Designing a minibinder against MraZ

The surface this binder covers on MraZ, a transcriptional regulator from Thermus thermophilus, is a patch of aromatic and aliphatic side chains bordered by polar and charged ones. The binder is a 63-residue protein with three helices. Every structure and every verdict on binding here comes from computation, and none from experiment.

Target sequence: MPFGEYQYSLDDKGRVVIPAPFRDFVEDGLVLTRGMEGCLYVFPLDRWKKIEEQLVNLPLTDAEARAFVRFFYSGAHKTRMDSASRVLIPPPLRLFAGLKEGGEVVIAGAPGRLEIWSQERWWKAIEEVLAKPPAPEALKGLVG

Starting binder: MEPVEEAVIDLYLAGEIDEFVALMFMVWYRLQRRYGGGPLSQSEAPRIAIEVWELLRRYRERR

This is the structural model for those sequences.
Amino acid sequence: MPFGEYQYSLDDKGRVVIPAPFRDFVEDGLVLTRGMEGCLYVFPLDRWKKIEEQLVNLPLTDAEARAFVRFFYSGAHKTRMDSASRVLIPPPLRLFAGLKEGGEVVIAGAPGRLEIWSQERWWKAIEEVLAKPPAPEALKGLVG
Amino acid sequence: MEPVEEAVIDLYLAGEIDEFVALMFMVWYRLQRRYGGGPLSQSEAPRIAIEVWELLRRYRERR
Repeated sequence: MPFGEYQYSLDDKGRVVIPAPFRDFVEDGLVLTRGMEGCLYVFPLDRWKKIEEQLVNLPLTDAEARAFVRFFYSGAHKTRMDSASRVLIPPPLRLFAGLKEGGEVVIAGAPGRLEIWSQERWWKAIEEVLAKPPAPEALKGLVG
Repeated sequence: MEPVEEAVIDLYLAGEIDEFVALMFMVWYRLQRRYGGGPLSQSEAPRIAIEVWELLRRYRERR
């Protein structure tokens, strides 16, 4: 299970370095997708396959379920680290997550995934938790 | 509660989707319904995740 947070920059081509502690987690390839918090989620391929298998069980005759699948699944991007352990983030995902070339990026571990955040959005989310921490029971819903 | 959310909870309780998939759907759905899904609504996702998680727990415990 990956944990920790690391601060990097997005380069002029839209690539970000994967922190060394996380490289084994995604060494066989990864999927980038939109996160509910306005970040990107990063899944190793085997975890993505298990998520993918469950999406077909959603009530897809319902328009809202199809819209969710378009948001989460149809926007996903399968890729892998290059020889310098960098990942290219496609322009639509950069726009969604507020990532700018040359800008600061936070890469954080979460249960079963990595998250890629703009620095601004990351600290805003952390600030809200620190200002009024939720009850201990409520924290369980945040770890996915 | 909306019918699509009830259907998702039923799938979760039946083991057809896990807690993570159920949570993702319901948080996304509530963000769309309450806030239209824009950038401002994304900041509300942690609070909605907590309420959805508590709801899923209540249903699981009643089973």

At the start, binder helix 2 lays M24, F25 and W28 against a hydrophobic patch that includes target M36, F68, F71 and F72. The preceding binder loop hydrogen-bonds to target Q54 and N57, while helix 1 meets target P59 and D62 and helix 3 reaches target E37 and G38. Each round makes replacements in the best design so far and is judged against it.

1. We begin with E16K, Q42S and R47E, and predicted affinity falls. Binder K16 keeps the backbone hydrogen bond to target N57 but stops packing against it. S42 leaves target E37, G38 and F96 for A125 and E128, and binder E47 forms a salt bridge with target K132. Binder V27 and A45 also lose target M36, so the new polar contacts may not repay the lost packing. The starting design stays.

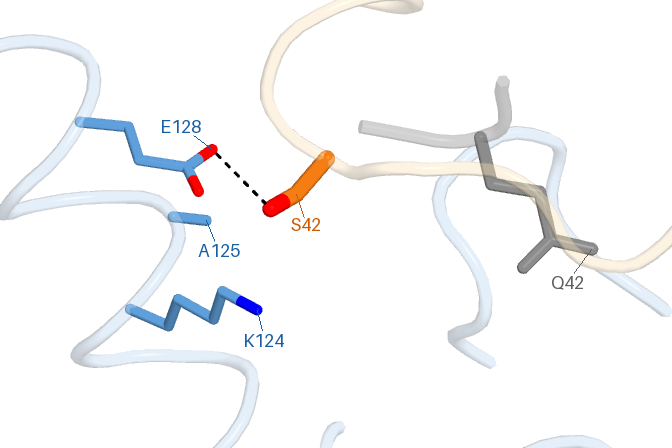
Q42S near target K124, A125 and E128, with the old binder laid onto the new pose, the old side chain gray, the new one orange and target residues blue. These views use one predicted model apiece and draw its polar contacts as dashes; the discussion ignores those that don't recur across predictions.

2. Next come F20Y, W28L and A45K, and the design ranks far lower. No reliable bound arrangement emerges, so we have only the old contacts to go on. Binder F20 lay against target Y41, F43 and I51, A45 against target M36 and E37, and W28 across target M36, E64, A67, F68 and F71. Leucine probably cannot fill the tryptophan's space, though the added hydroxyl or the long lysine could also interfere.

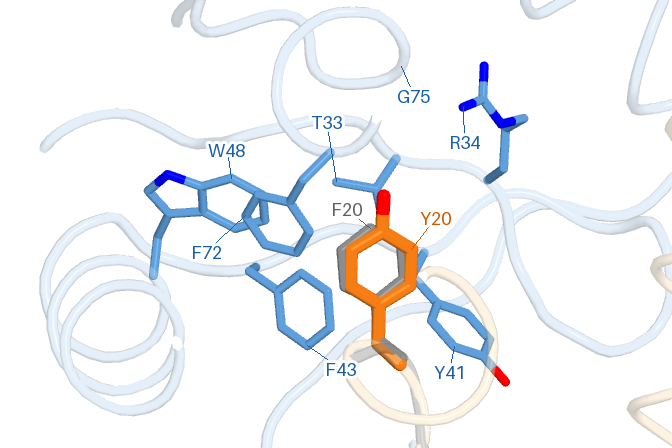
F20Y, with the old binder laid onto the new pose, near target Y41, F43, W48 and F72.

3. L11Y, W28K and W53Y together are predicted to destabilize the complex severely. Again the binder cannot be placed with confidence. Binder L11 only grazed target N57, L58 and P59, while W53 rested on target E137, K140 and G141. W28K is the natural suspect, since it offers a charge to a largely hydrophobic site.

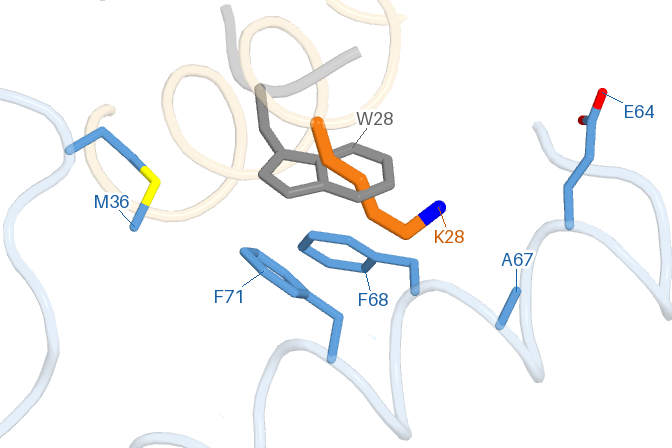
W28K with target M36, E64, A67, F68 and F71.

4. With I17H, W28Q and W53E, we expect a much weaker binder. Binder I17 had packed against target Q54, but the new contacts are too uncertain to read. All three designs lacking W28 fare alike, which suggests that its broad ring anchors the interface, although it is never replaced alone. None of them is carried forward.

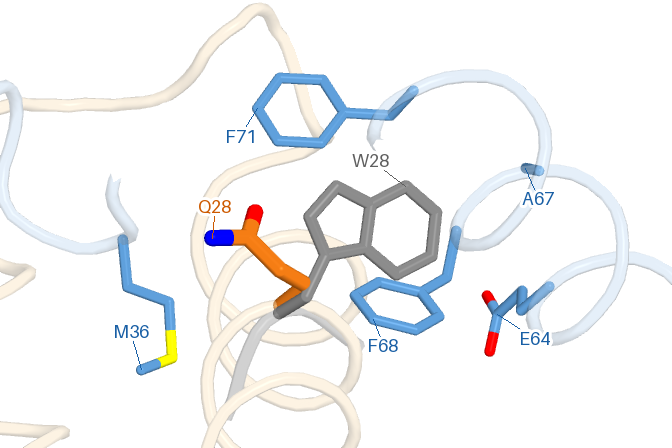
W28Q with target M36, E64, A67, F68 and F71.

5. The pair E16K and W53S is predicted to be neutral. Binder K16 retains the hydrogen bond to target N57, which uses the backbone and so need not depend on side-chain charge. S53 gives up the tryptophan's contacts with target E137, K140 and G141, implying that they contribute little. We keep the starting design.

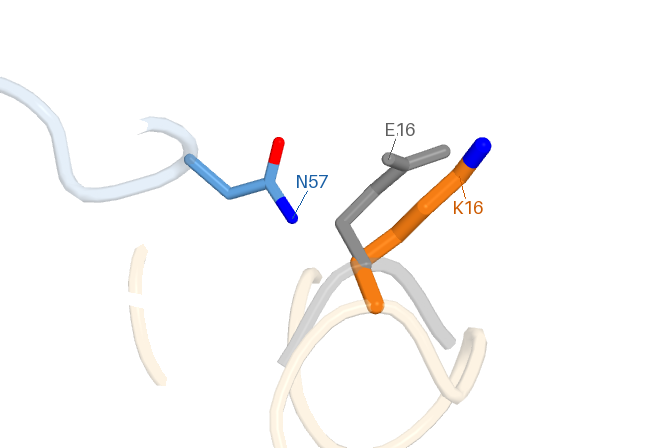
E16K beside target N57.

6. Now we try V4L, E16K and V27T, and predicted affinity rises. Binder V4 touched only target D62, whereas the longer leucine also reaches P59, a contact that binder V8 gives up. K16 and T27 preserve their predecessors' contacts with target N57 and M36, respectively, and binder F25 gains target L58. Better hydrophobic packing along this target loop is a plausible cause, though no replacement is isolated. All three are carried forward.

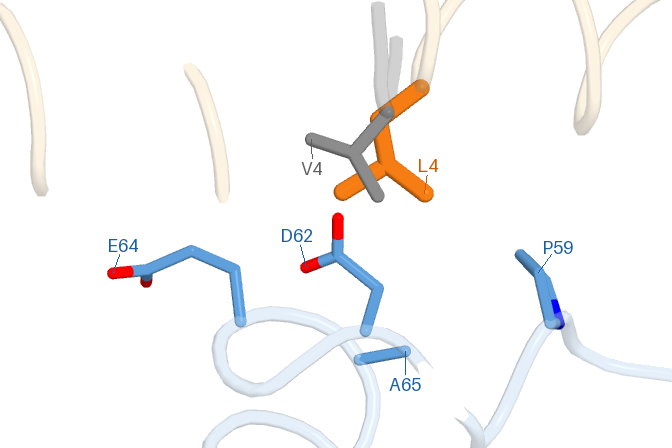
V4L with target P59, D62, E64 and A65.

7. S43E and R47P are predicted to be deleterious. Binder E43, like the serine, only brushes the target, while P47 settles against target E128 and K132, where the arginine had no lasting contact. Elsewhere, binder F20, F25 and A45 lose target F72, L58 and M36, respectively. Proline lacks the backbone hydrogen that helices use for bonding, so it may distort helix 3 and shift the binder. Both replacements are dropped.

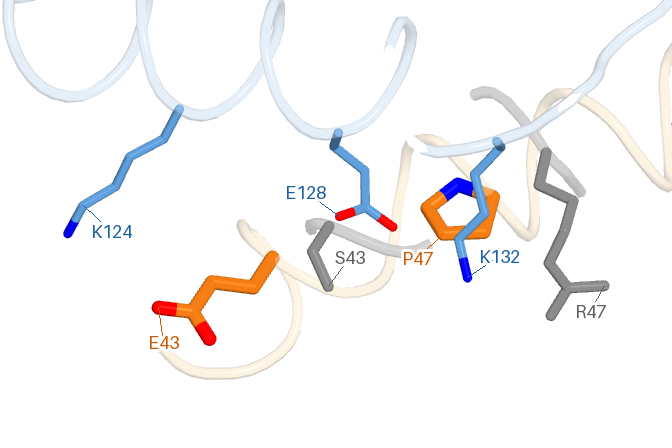
R47P and S43E with target K124, E128 and K132.

8. After K16N, V21S and T27M, predicted affinity falls sharply. Binder N16 keeps only the backbone bond to target N57, S21 still touches target Q54, and M27 loses the threonine's contact with target M36. Binder D18 also loses a hydrogen bond to target Q54 and a salt bridge with target R47. A small polar serine may support this region poorly, and methionine may not fit where valine and threonine do. The design from round 6 stands.

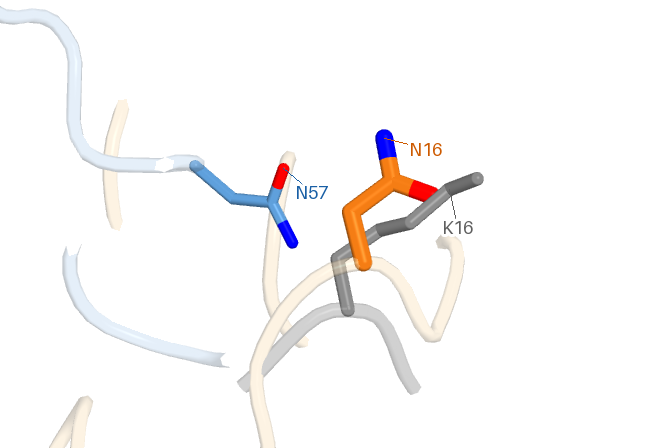
K16N beside target N57.

9. Q42I, W53S and E61A leave predicted affinity about where it was. Binder I42 keeps target G38 and trades E37 for F96, a reasonable partner for a hydrophobic side chain, while binder A45 loses target M36 and E37. These changes may cancel out. Binder positions 53 and 61 make no persistent contact before or after, and nothing is adopted.

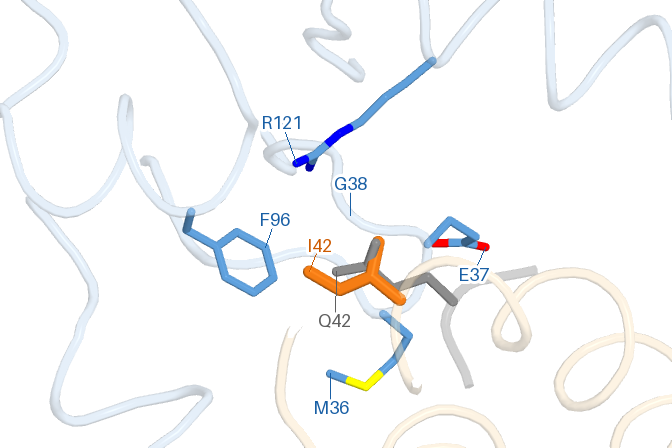
Q42I with target M36, E37, G38, F96 and R121.

10. The combination of L11K, Q42S and I48V ranks level with the best design so far. Binder position 11 remains at the fringe near target N57, and position 48 stays off the interface. The shorter S42 holds target E37 but lets go of G38, so glutamine seems dispensable here. These replacements are also set aside.

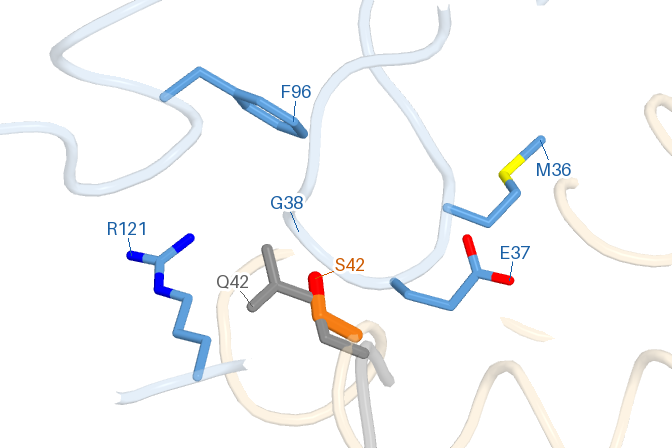
Q42S with target M36, E37, G38, F96 and R121.

11. V21I and Q42Y are predicted to be slightly beneficial. With one more carbon, binder I21 adds target I51 to the existing contact with Q54. Y42 keeps target E37 and G38 and extends to F96 and R121, a mixed surface that should suit an aromatic ring with a polar tip. Either gain in packing could explain the small advance, and both replacements are kept.

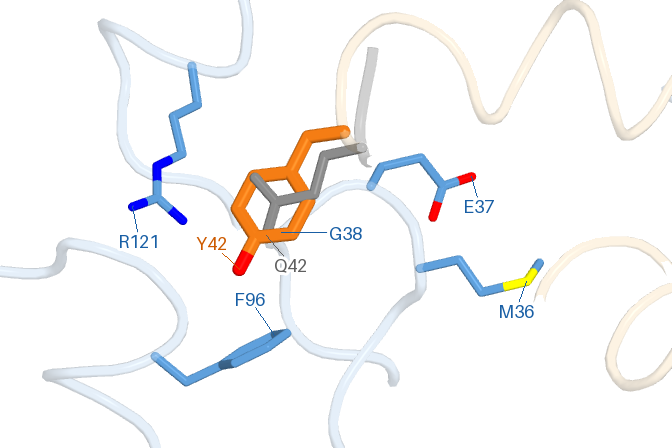
Q42Y with target M36, E37, G38, F96 and R121.

12. With I50D and W53S, the predicted stability of the complex is essentially unchanged. Neither binder position holds a steady contact with the target before or after, which probably explains why small polar residues can stand in for large hydrophobic ones. We stay with the design from round 11.

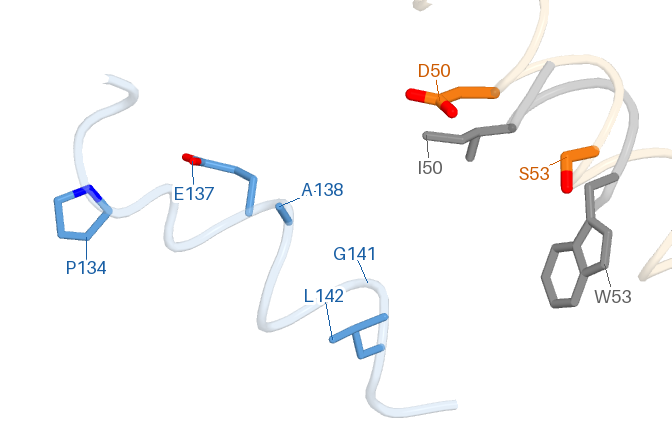
W53S and I50D with target P134, E137, A138, G141 and L142.

13. We turn to L11K, L31G and Q32K, and the design ranks lower. Binder K11 now packs against target N57, G31 loses the leucine's faint touch on target M36, and K32 forms a salt bridge with target E64 where glutamine had no steady partner. Meanwhile binder F20, F25 and Y42 lose target F72, L58 and E37, respectively. Those losses may outweigh both the new charge pair and some added packing by helix 1. This design is not kept.

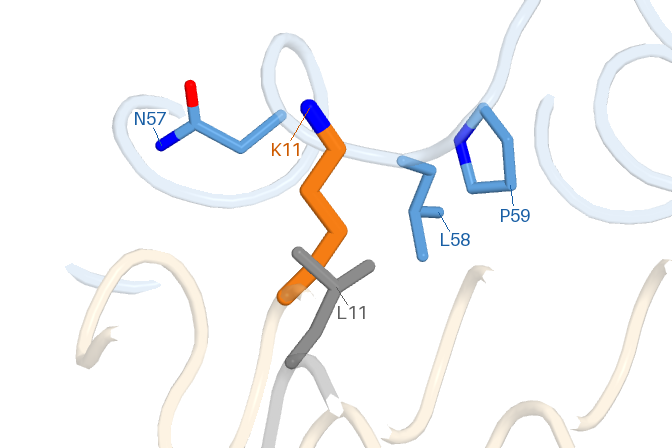
L11K with target N57, L58 and P59.

14. F20D, L31G and Q32K are predicted to stabilize the complex slightly. Binder position 20 exchanges packing on target F43, I51 and F72 for a salt bridge with target R47. K32 again pairs with target E64 and G31 has no steady contact, while binder T27 loses target M36 and Y42 loses target R121. The two charge pairs may just outweigh the lost packing. The contrast with round 13 could reflect gaining D20, retaining L11, or both. All three replacements are kept.

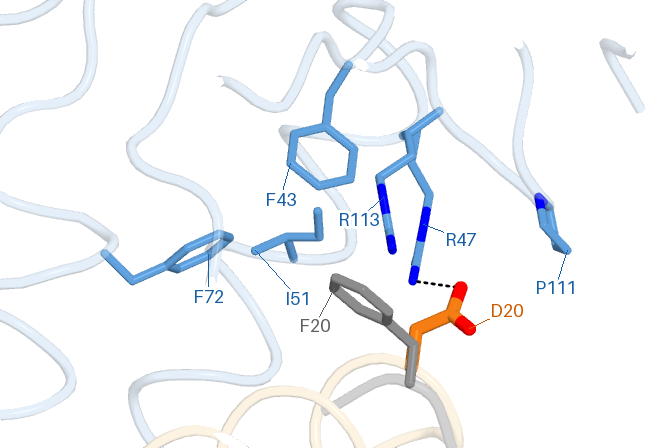
F20D with target F43, R47, I51, F72, P111 and R113.

The design from round 14 is the best overall, carrying V4L, E16K, F20D, V21I, V27T, L31G, Q32K and Q42Y. It ranks far higher than the start, and its interface is predicted with confidence.

Final binder: MEPLEEAVIDLYLAGKIDEDIALMFMTWYRGKRRYGGGPLSYSEAPRIAIEVWELLRRYRERR

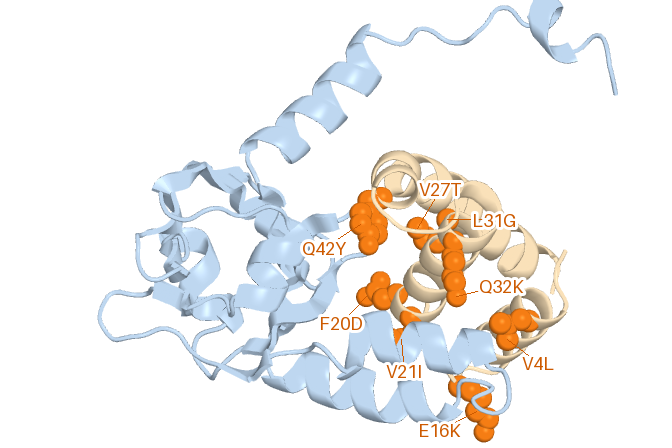
The whole final complex, with the target pale blue, the binder pale orange and side chains that differ from the start as orange spheres.

So what does this target want? The predictions favor a hydrophobic center on binder helix 2, with M24, F25 and W28 covering target M36, F68, F71 and F72. Around it they favor somewhat larger side chains, although these arrive in combinations: leucine at binder position 4 against target P59, isoleucine at 21 against target I51 and L55, and tyrosine at 42 against target G38 and F96.

At the rim, the predictions favor complementary polar groups. Binder D18 and D20 face target R47, binder K32 faces target E64, and the loop at binder positions 16 to 18 hydrogen-bonds to target N57 and Q54. Binder positions 48, 50, 53 and 61 appear tolerant of change.

The predictions argue most strongly against replacing binder W28. More tentatively, they disfavor serine at binder position 21, methionine at 27, and glutamate or proline at 47, and they suggest that a new salt bridge must be weighed against any packing lost with it.